Client: The target is the flagellar assembly factor FliW from Paenibacillus.

Target sequence: MTSTNDSVASNVMIHSSNYGDLHPEPHQIYEFVKGMIGFQAIAQYALMPYDDSVFYILHAVGEERSFILIPAEYVQNYSFPIDQDTVEALGVQTPEEVITMLVVNIINDAISVNLRAPVLFSPITQKGCQYIITDSNLPVRHFIQGRGE

Starting minibinder: MSARQRFEYDPENGMWIVTILSLILDPEEQELFAELQRALARWHRRDPRKRRRARRLFLRLAERLRRRRRRRQ

Predicted complex (target, then binder):
């Protein structure tokens, strides 16, 4: 074992059955201080733009687990609480630099998002988490308006 | 550029309230977004034509939003 272990840490490649081989840049890799719902043991994800679309791929490093995310700006009238412990766990002082994304599910030709569990990213600290909003009637399936729904 | 969210601290509950500043879509942009939704819903990983269509729709929407942001500066 060498003290110059230069082959282990610096070049991440993700072998995805859904997306092929992915080569995230270091600034695209996030440490999740709380894992995604149902997958809390997974500590590292790459957040990568999906082609030239508005969507992102959030893919585990080292495991076959991924999510499609959309920036929260695509949802109208979205407001939610974040406790101070979560802000501190992300390593920031305020939510100012936090990027909010939403998990996407495609149901019957429509995009639905989970407004009750936003995924939060801090690019300053490279930390992320999925935050569960416990005191709200926000839906877990919200259909983004596209055709008069 | 412009802020993407507002936030304020609620000392009574010890929480931050975050309000996401939504993208405002005009009717043409709404229709492009609806077409993008349909393209992605029917997307098959082995069908590059559906992926190219979704990409084209995204590029049209993204360019339109970029032009609107420039006007608001």
């Amino acid at each position: 074992m060498t003290s110059t272990n230069d082959s282990v840490a610096s070049n991440v490649m993700i072998h995805s059955s859904n997306y092929g081989d992915l080569h995230p840049e270091p600034h695209q890799i996030y440490e999740f201080v709380k894992g995604m719902i149902g997958f809390q043991a997974i500590a590292q994800y790459a957040l990568m733009p999906y082609d030239d679309s508005v969507f992102y791929i959030l893919h585990a490093v080292g495991e076959e687990r991924s999510f499609i995310l959309i920036p929260a700006e695509y949802v109208q009238n979205y407001s939610f609480p974040i406790d101070q412990d979560t802000v501190e766990a992300l390593g920031v002082q305020t939510p100012e630099e936090v990027i909010t994304m939403l998990v996407v599910n495609i149901i019957n030709d429509a995009i639905s998002v989970n407004l009750r569990a936003p995924v939060l990213f801090s690019p300053i600290t490279q930390k992320g988490c999925q935050y569960i909003i416990t005191d709200s009637n926000l839906p877990v399936r919200h259909f983004i308006q596209g055709r008069g729904e | 550029m412009s802020a993407r969210q507002r936030f304020e601290y609620d000392p009574e509950n010890g929480m931050w309230i975050v309000t996401i500043l939504s993208l405002i879509l005009d009717p043409e942009e709404q229709e492009l977004f609806a077409e993008l939704q349909r393209a992605l819903a029917r997307w098959h990983r082995r069908d590059p034509r559906k992926r190219r269509r979704a990409r084209r729709l995204f590029l049209r929407l993204a360019e339109r939003l970029r032009r609107r942001r420039r006007r608001r500066q």

Consultant: All structures and binding outcomes here are computed predictions, not assay measurements.

Client: The first mutant changes the binder's F to K at position 7 and L to Q at position 40. What happens?

Consultant: F7, in strand 1, rests on FliW's T94, P95 and E96, and L40, in helix 1, on FliW's F55. The modelled interaction gets weaker, and no reliable pose emerges. Making two hydrophobic contacts polar is the likely cost. The starting design remains the parent sequence.

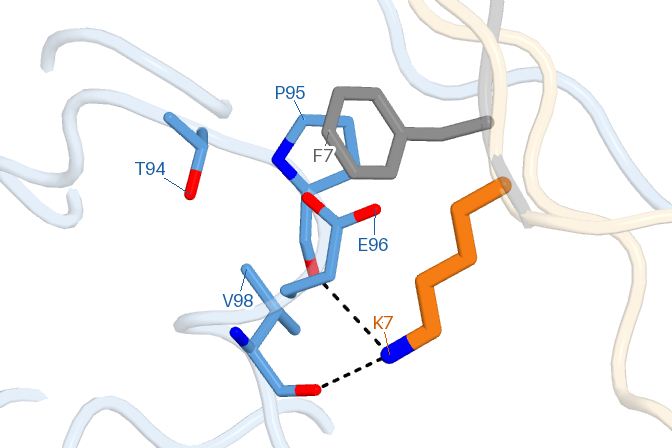
F to K at position 7 near FliW's T94, P95 and E96, with the old side chain gray, the new orange and target residues blue. In every panel, a dashed line is a polar contact in that particular model; the text goes by what most predictions agree on, which may be fewer bonds.

Client: What about L to I at position 36, A to E at 41 and R to Y at 45?

Consultant: L36 touches FliW's F55, A41 touches its D109, and R45 has no steady partner. This mutant underperforms in silico and is dropped. Its placement is uncertain, though glutamate beside D109 could cause repulsion.

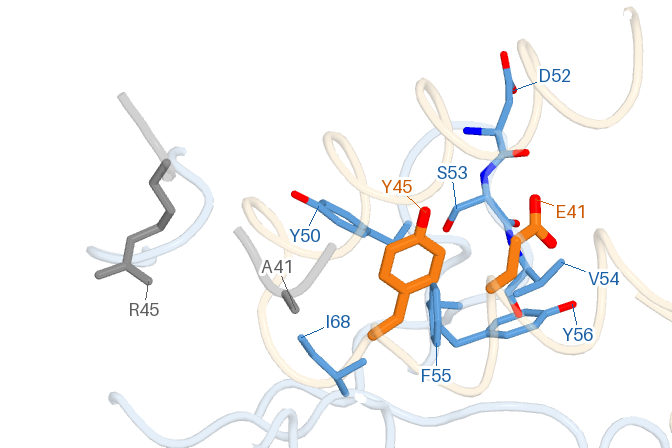
A to E at position 41 and R to Y at 45, overlaid on the parent pose, with FliW's Y50, F55 and I68.

Client: And F to W at position 7, I to E at 24 and Q to L at 37?

Consultant: F7 lies against FliW's P95 loop, I24 has no lasting contact, and Q37 meets FliW's I111 and hydrogen-bonds to its I144 backbone. The set is predicted to stabilize the complex and becomes the parent sequence. W7 reaches FliW's I82, V87, P95 and V98, L37 packs against its I111 and I144, and E24 stays free. Better hydrophobic burial at either site may explain it.

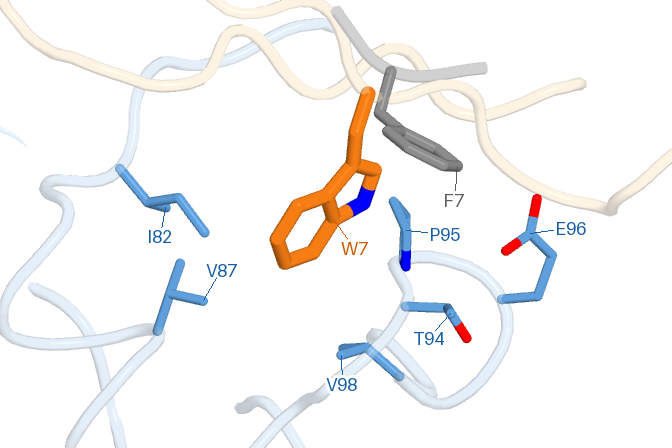
F to W at position 7, with FliW's I82, V87, P95 and V98.

Client: Next, Q to F at position 5, I to T at 17, V to W at 18 and A to L at 34?

Consultant: Q5 hydrogen-bonds to FliW's V98 and T100, I17 touches its P81, V18 sits against its F80 and I82, and A34 grazes its G146. The combination is predicted to be deleterious and is discarded. Without a dependable pose, I can only suspect crowding by tryptophan or lost hydrogen bonds.

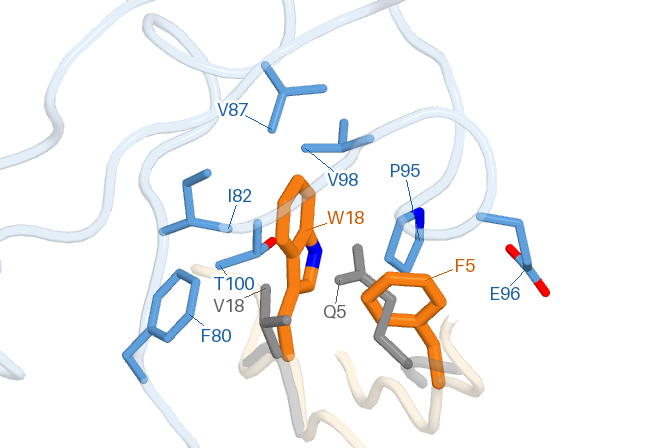
V to W at position 18 and Q to F at 5, with FliW's F80, I82, V98 and T100.

Client: How about Q to H at position 30 and E to Q at 31?

Consultant: Both helix 1 residues just brush FliW's R147. The pair is predicted to be neutral, so the parent sequence stays. H30 skims FliW's Q145 and Q31 its R147, probably too lightly to matter.

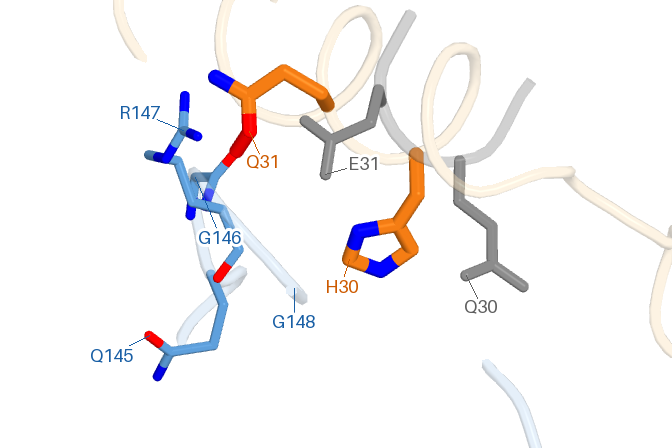
Q to H at position 30 and E to Q at 31, near FliW's Q145 and R147.

Client: What does A to G at position 62 do?

Consultant: A62, in helix 2, has no steady target contact. The modelled interaction gets stronger, and the mutation is kept. G62 lightly meets FliW's D52 and S53, while the binder's F33, L36 and L40 gain packing and its R55 loses a salt bridge. Removing the methyl group may let the helices settle differently.

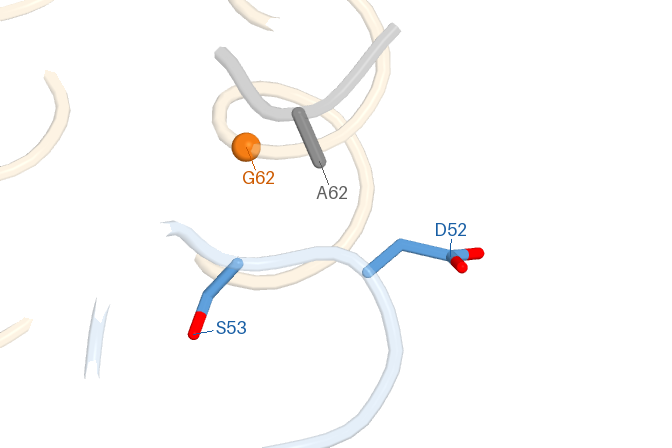
A to G at position 62 near FliW's D52 and S53, with the old binder overlaid on the new pose.

Client: And H to Y at position 44, L to E at 59 and G to L at 62?

Consultant: H44 contacts FliW's I68 and I106, L59 its D51, and G62 grazes its D52 and S53. This mutant is expected to be a much weaker binder and is dropped. Y44 keeps its partners and hydrogen-bonds to FliW's Y19, but E59 and L62 lose contact. That acidic target loop may repel glutamate and leave little room for leucine.

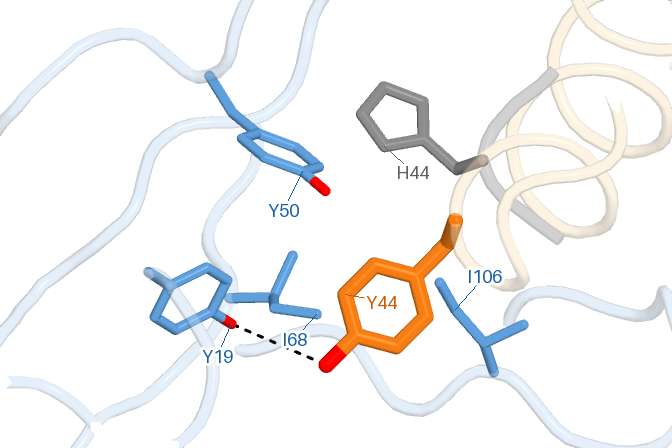
H to Y at position 44 among FliW's Y19, Y50, I68 and I106, with the old binder overlaid on the new pose.

Client: What of M to R at position 15, S to P at 22, L to F at 25 and R to L at 69?

Consultant: M15 lies along FliW's P81 to D83, and S22 touches its Q76 and hydrogen-bonds to its V75 backbone. The other two lack steady partners. The mutant outperforms in silico and becomes the parent sequence. R15 forms a salt bridge with FliW's D135, P22 stays on its Q76, and F25 and L69 both reach its Y74. Covering that ring or stiffening the binder's loop could help, but no mutation is isolated.

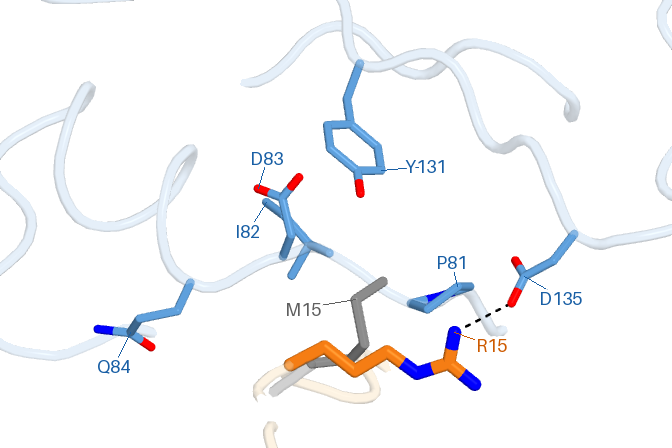
M to R at position 15, with FliW's P81, D83 and D135.

Client: Then I to P at position 20 and W to M at 43?

Consultant: I20 touches FliW's A72, E73, Y78 and T100, with a backbone hydrogen bond to Y78. W43 hydrogen-bonds to FliW's Y50. The pair is predicted to be beneficial and carries forward. P20 loses the backbone bond but nestles against FliW's A72, Y78 and F80, while M43 hardly reaches Y50. Proline's rigidity may outweigh the lost bonds.

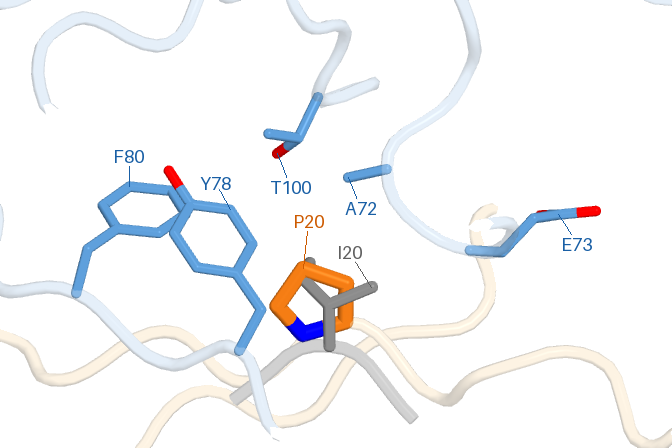
I to P at position 20, with FliW's A72, Y78 and F80.

Client: What about E to R at position 63?

Consultant: E63 shares a backbone hydrogen bond with FliW's D52. The modelled interaction is essentially unchanged, and the parent sequence stands. R63 only grazes D52, so the opposite charges apparently form no useful pair.

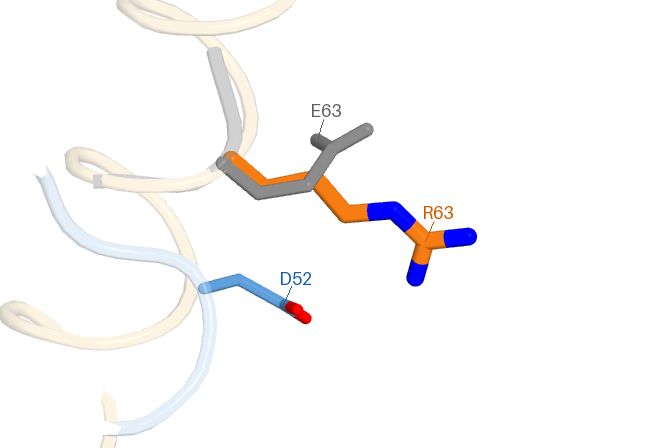
E to R at position 63, beside FliW's D52.

Client: And S to K at position 2 with L to P at 23?

Consultant: S2 has no steady partner. L23 lies on FliW's E73 and Y74, making backbone hydrogen bonds to its E73 and Q76. The pair is predicted to stabilize the complex and is kept. P23 retains the packing without those bonds, and K2 brushes FliW's I99. Proline may hold the loop in a suitable shape.

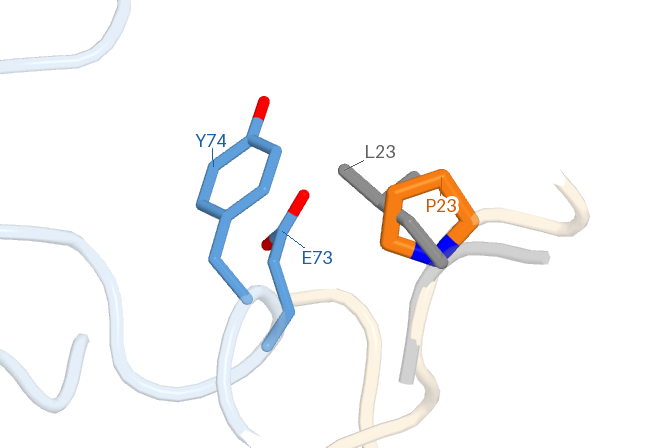
L to P at position 23, against FliW's E73 and Y74.

Client: How does R to L at position 15 fare?

Consultant: In this parent sequence, R15 touches only FliW's P81. The mutation is predicted to be neutral and is not adopted. L15 covers FliW's P81 and D83, suggesting that a positive charge is dispensable here.

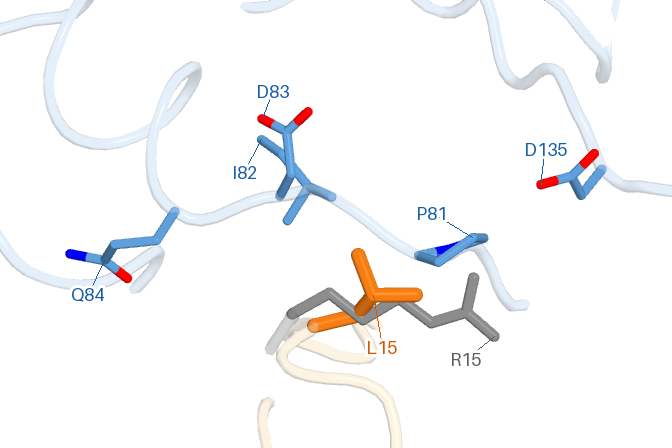
R to L at position 15, with FliW's P81, D83 and D135.

Client: What about V to K at position 18 and F to M at 58?

Consultant: V18 pairs its backbone with FliW's S79 and F80 and packs against its F80, I82 and P95. F58 rests on FliW's Y50, S53 and F55. The mutant underperforms badly in silico and is discarded. M58 keeps those partners, but K18 loses I82 and P95, the pose shifts, and the binder's Q5 and T19 lose hydrogen bonds. A charge in a hydrophobic pocket is the likelier cause.

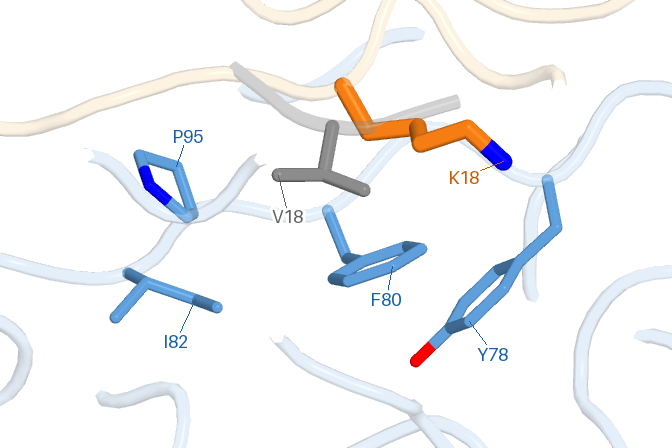
V to K at position 18, with FliW's F80, I82 and P95.

Client: And L to T at position 59?

Consultant: L59 leans on FliW's D51. The mutant is expected to bind about equally well, so leucine stays. T59 hydrogen-bonds to D51, perhaps an even trade for the packing.

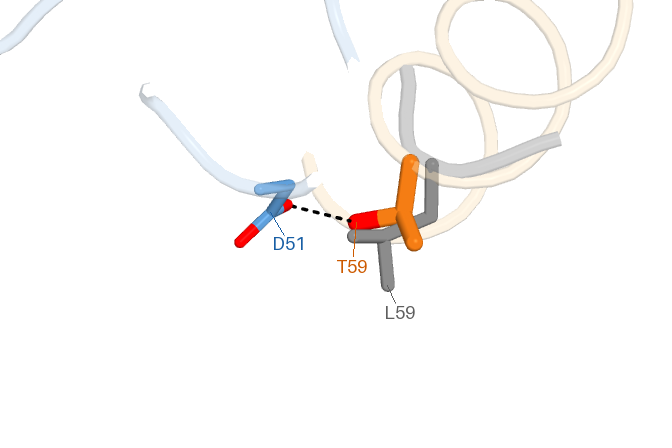
L to T at position 59, beside FliW's D51.

Client: What of W to Y at position 7, I to R at 17, F to N at 25 and R to K at 45?

Consultant: W7 now touches FliW's P95 and E96, I17 its P81 and F25 its Y74, while R45 forms a salt bridge with its D109. The set is predicted to destabilize the complex severely and is dropped. Y7 and R17 hydrogen-bond to FliW's E96 and S79 respectively, and K45 keeps the bridge, but R17 leaves P81 and N25 leaves Y74. The new polar bonds probably cannot repay the lost hydrophobic contact.

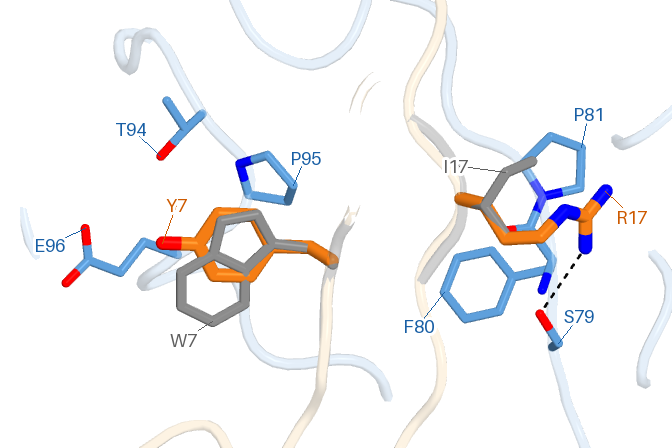
W to Y at position 7 and I to R at 17, with FliW's S79, P81, P95 and E96.

Client: And R to K at position 4 with Y to H at 9?

Consultant: R4 skims FliW's E73, and Y9 its Q84. The mutant performs about the same in silico, leaving the parent sequence in place. K4 packs against E73, while H9 and the binder's W16 lose Q84. Both mutated positions seem peripheral.

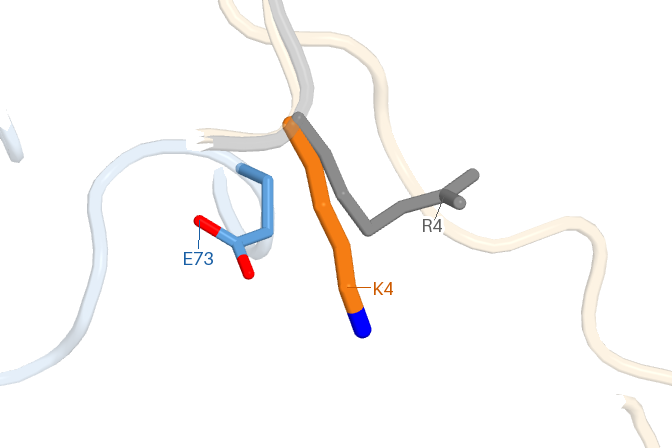
R to K at position 4, beside FliW's E73.

Client: Which design comes out best overall?

Consultant: The current parent sequence, expected to be a far stronger binder than the start: MKARQRWEYDPENGRWIVTPLPPEFDPEEQELFAELLRALARMHRRDPRKRRRARRLFLRLGERLRRRLRRRQ

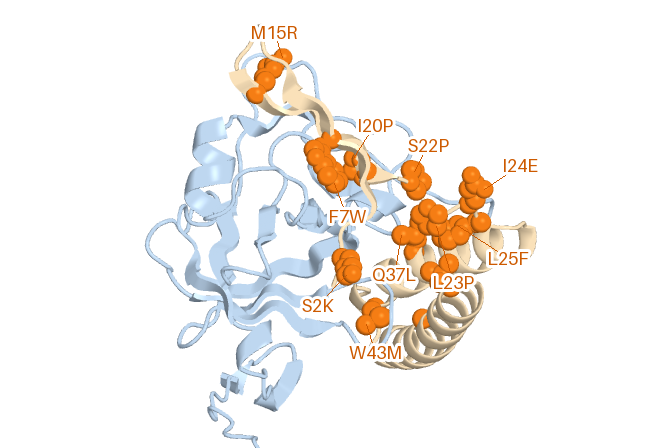
The final complex, with FliW pale blue, the binder pale orange and side chains that differ from the start as orange spheres.

Client: So what does FliW want from a binder?

Consultant: The predictions favor a strand that pairs with FliW's S79 to I82, carrying hydrophobic W16, I17 and a compact V18, supported by hydrogen bonds from Q5 and a large aromatic at position 7. They favor prolines at binder positions 20, 22 and 23, and nonpolar F25 and L69 over FliW's Y74. The binder's L36, L37, L40 and F58 cover the patch around FliW's F55 and I111, and glycine suits position 62. Apart from that glycine, the gains come in groups, so individual credit is uncertain.

Binder positions 4, 9, 15, 30, 31 and 63 tolerate the changes tried, and 59 accepts threonine. Judging from combined mutations, the predictions disfavor charge or bulk at 18, polar replacements at 7, 17, 25 and 40, and acidic side chains facing FliW's D51 or D109.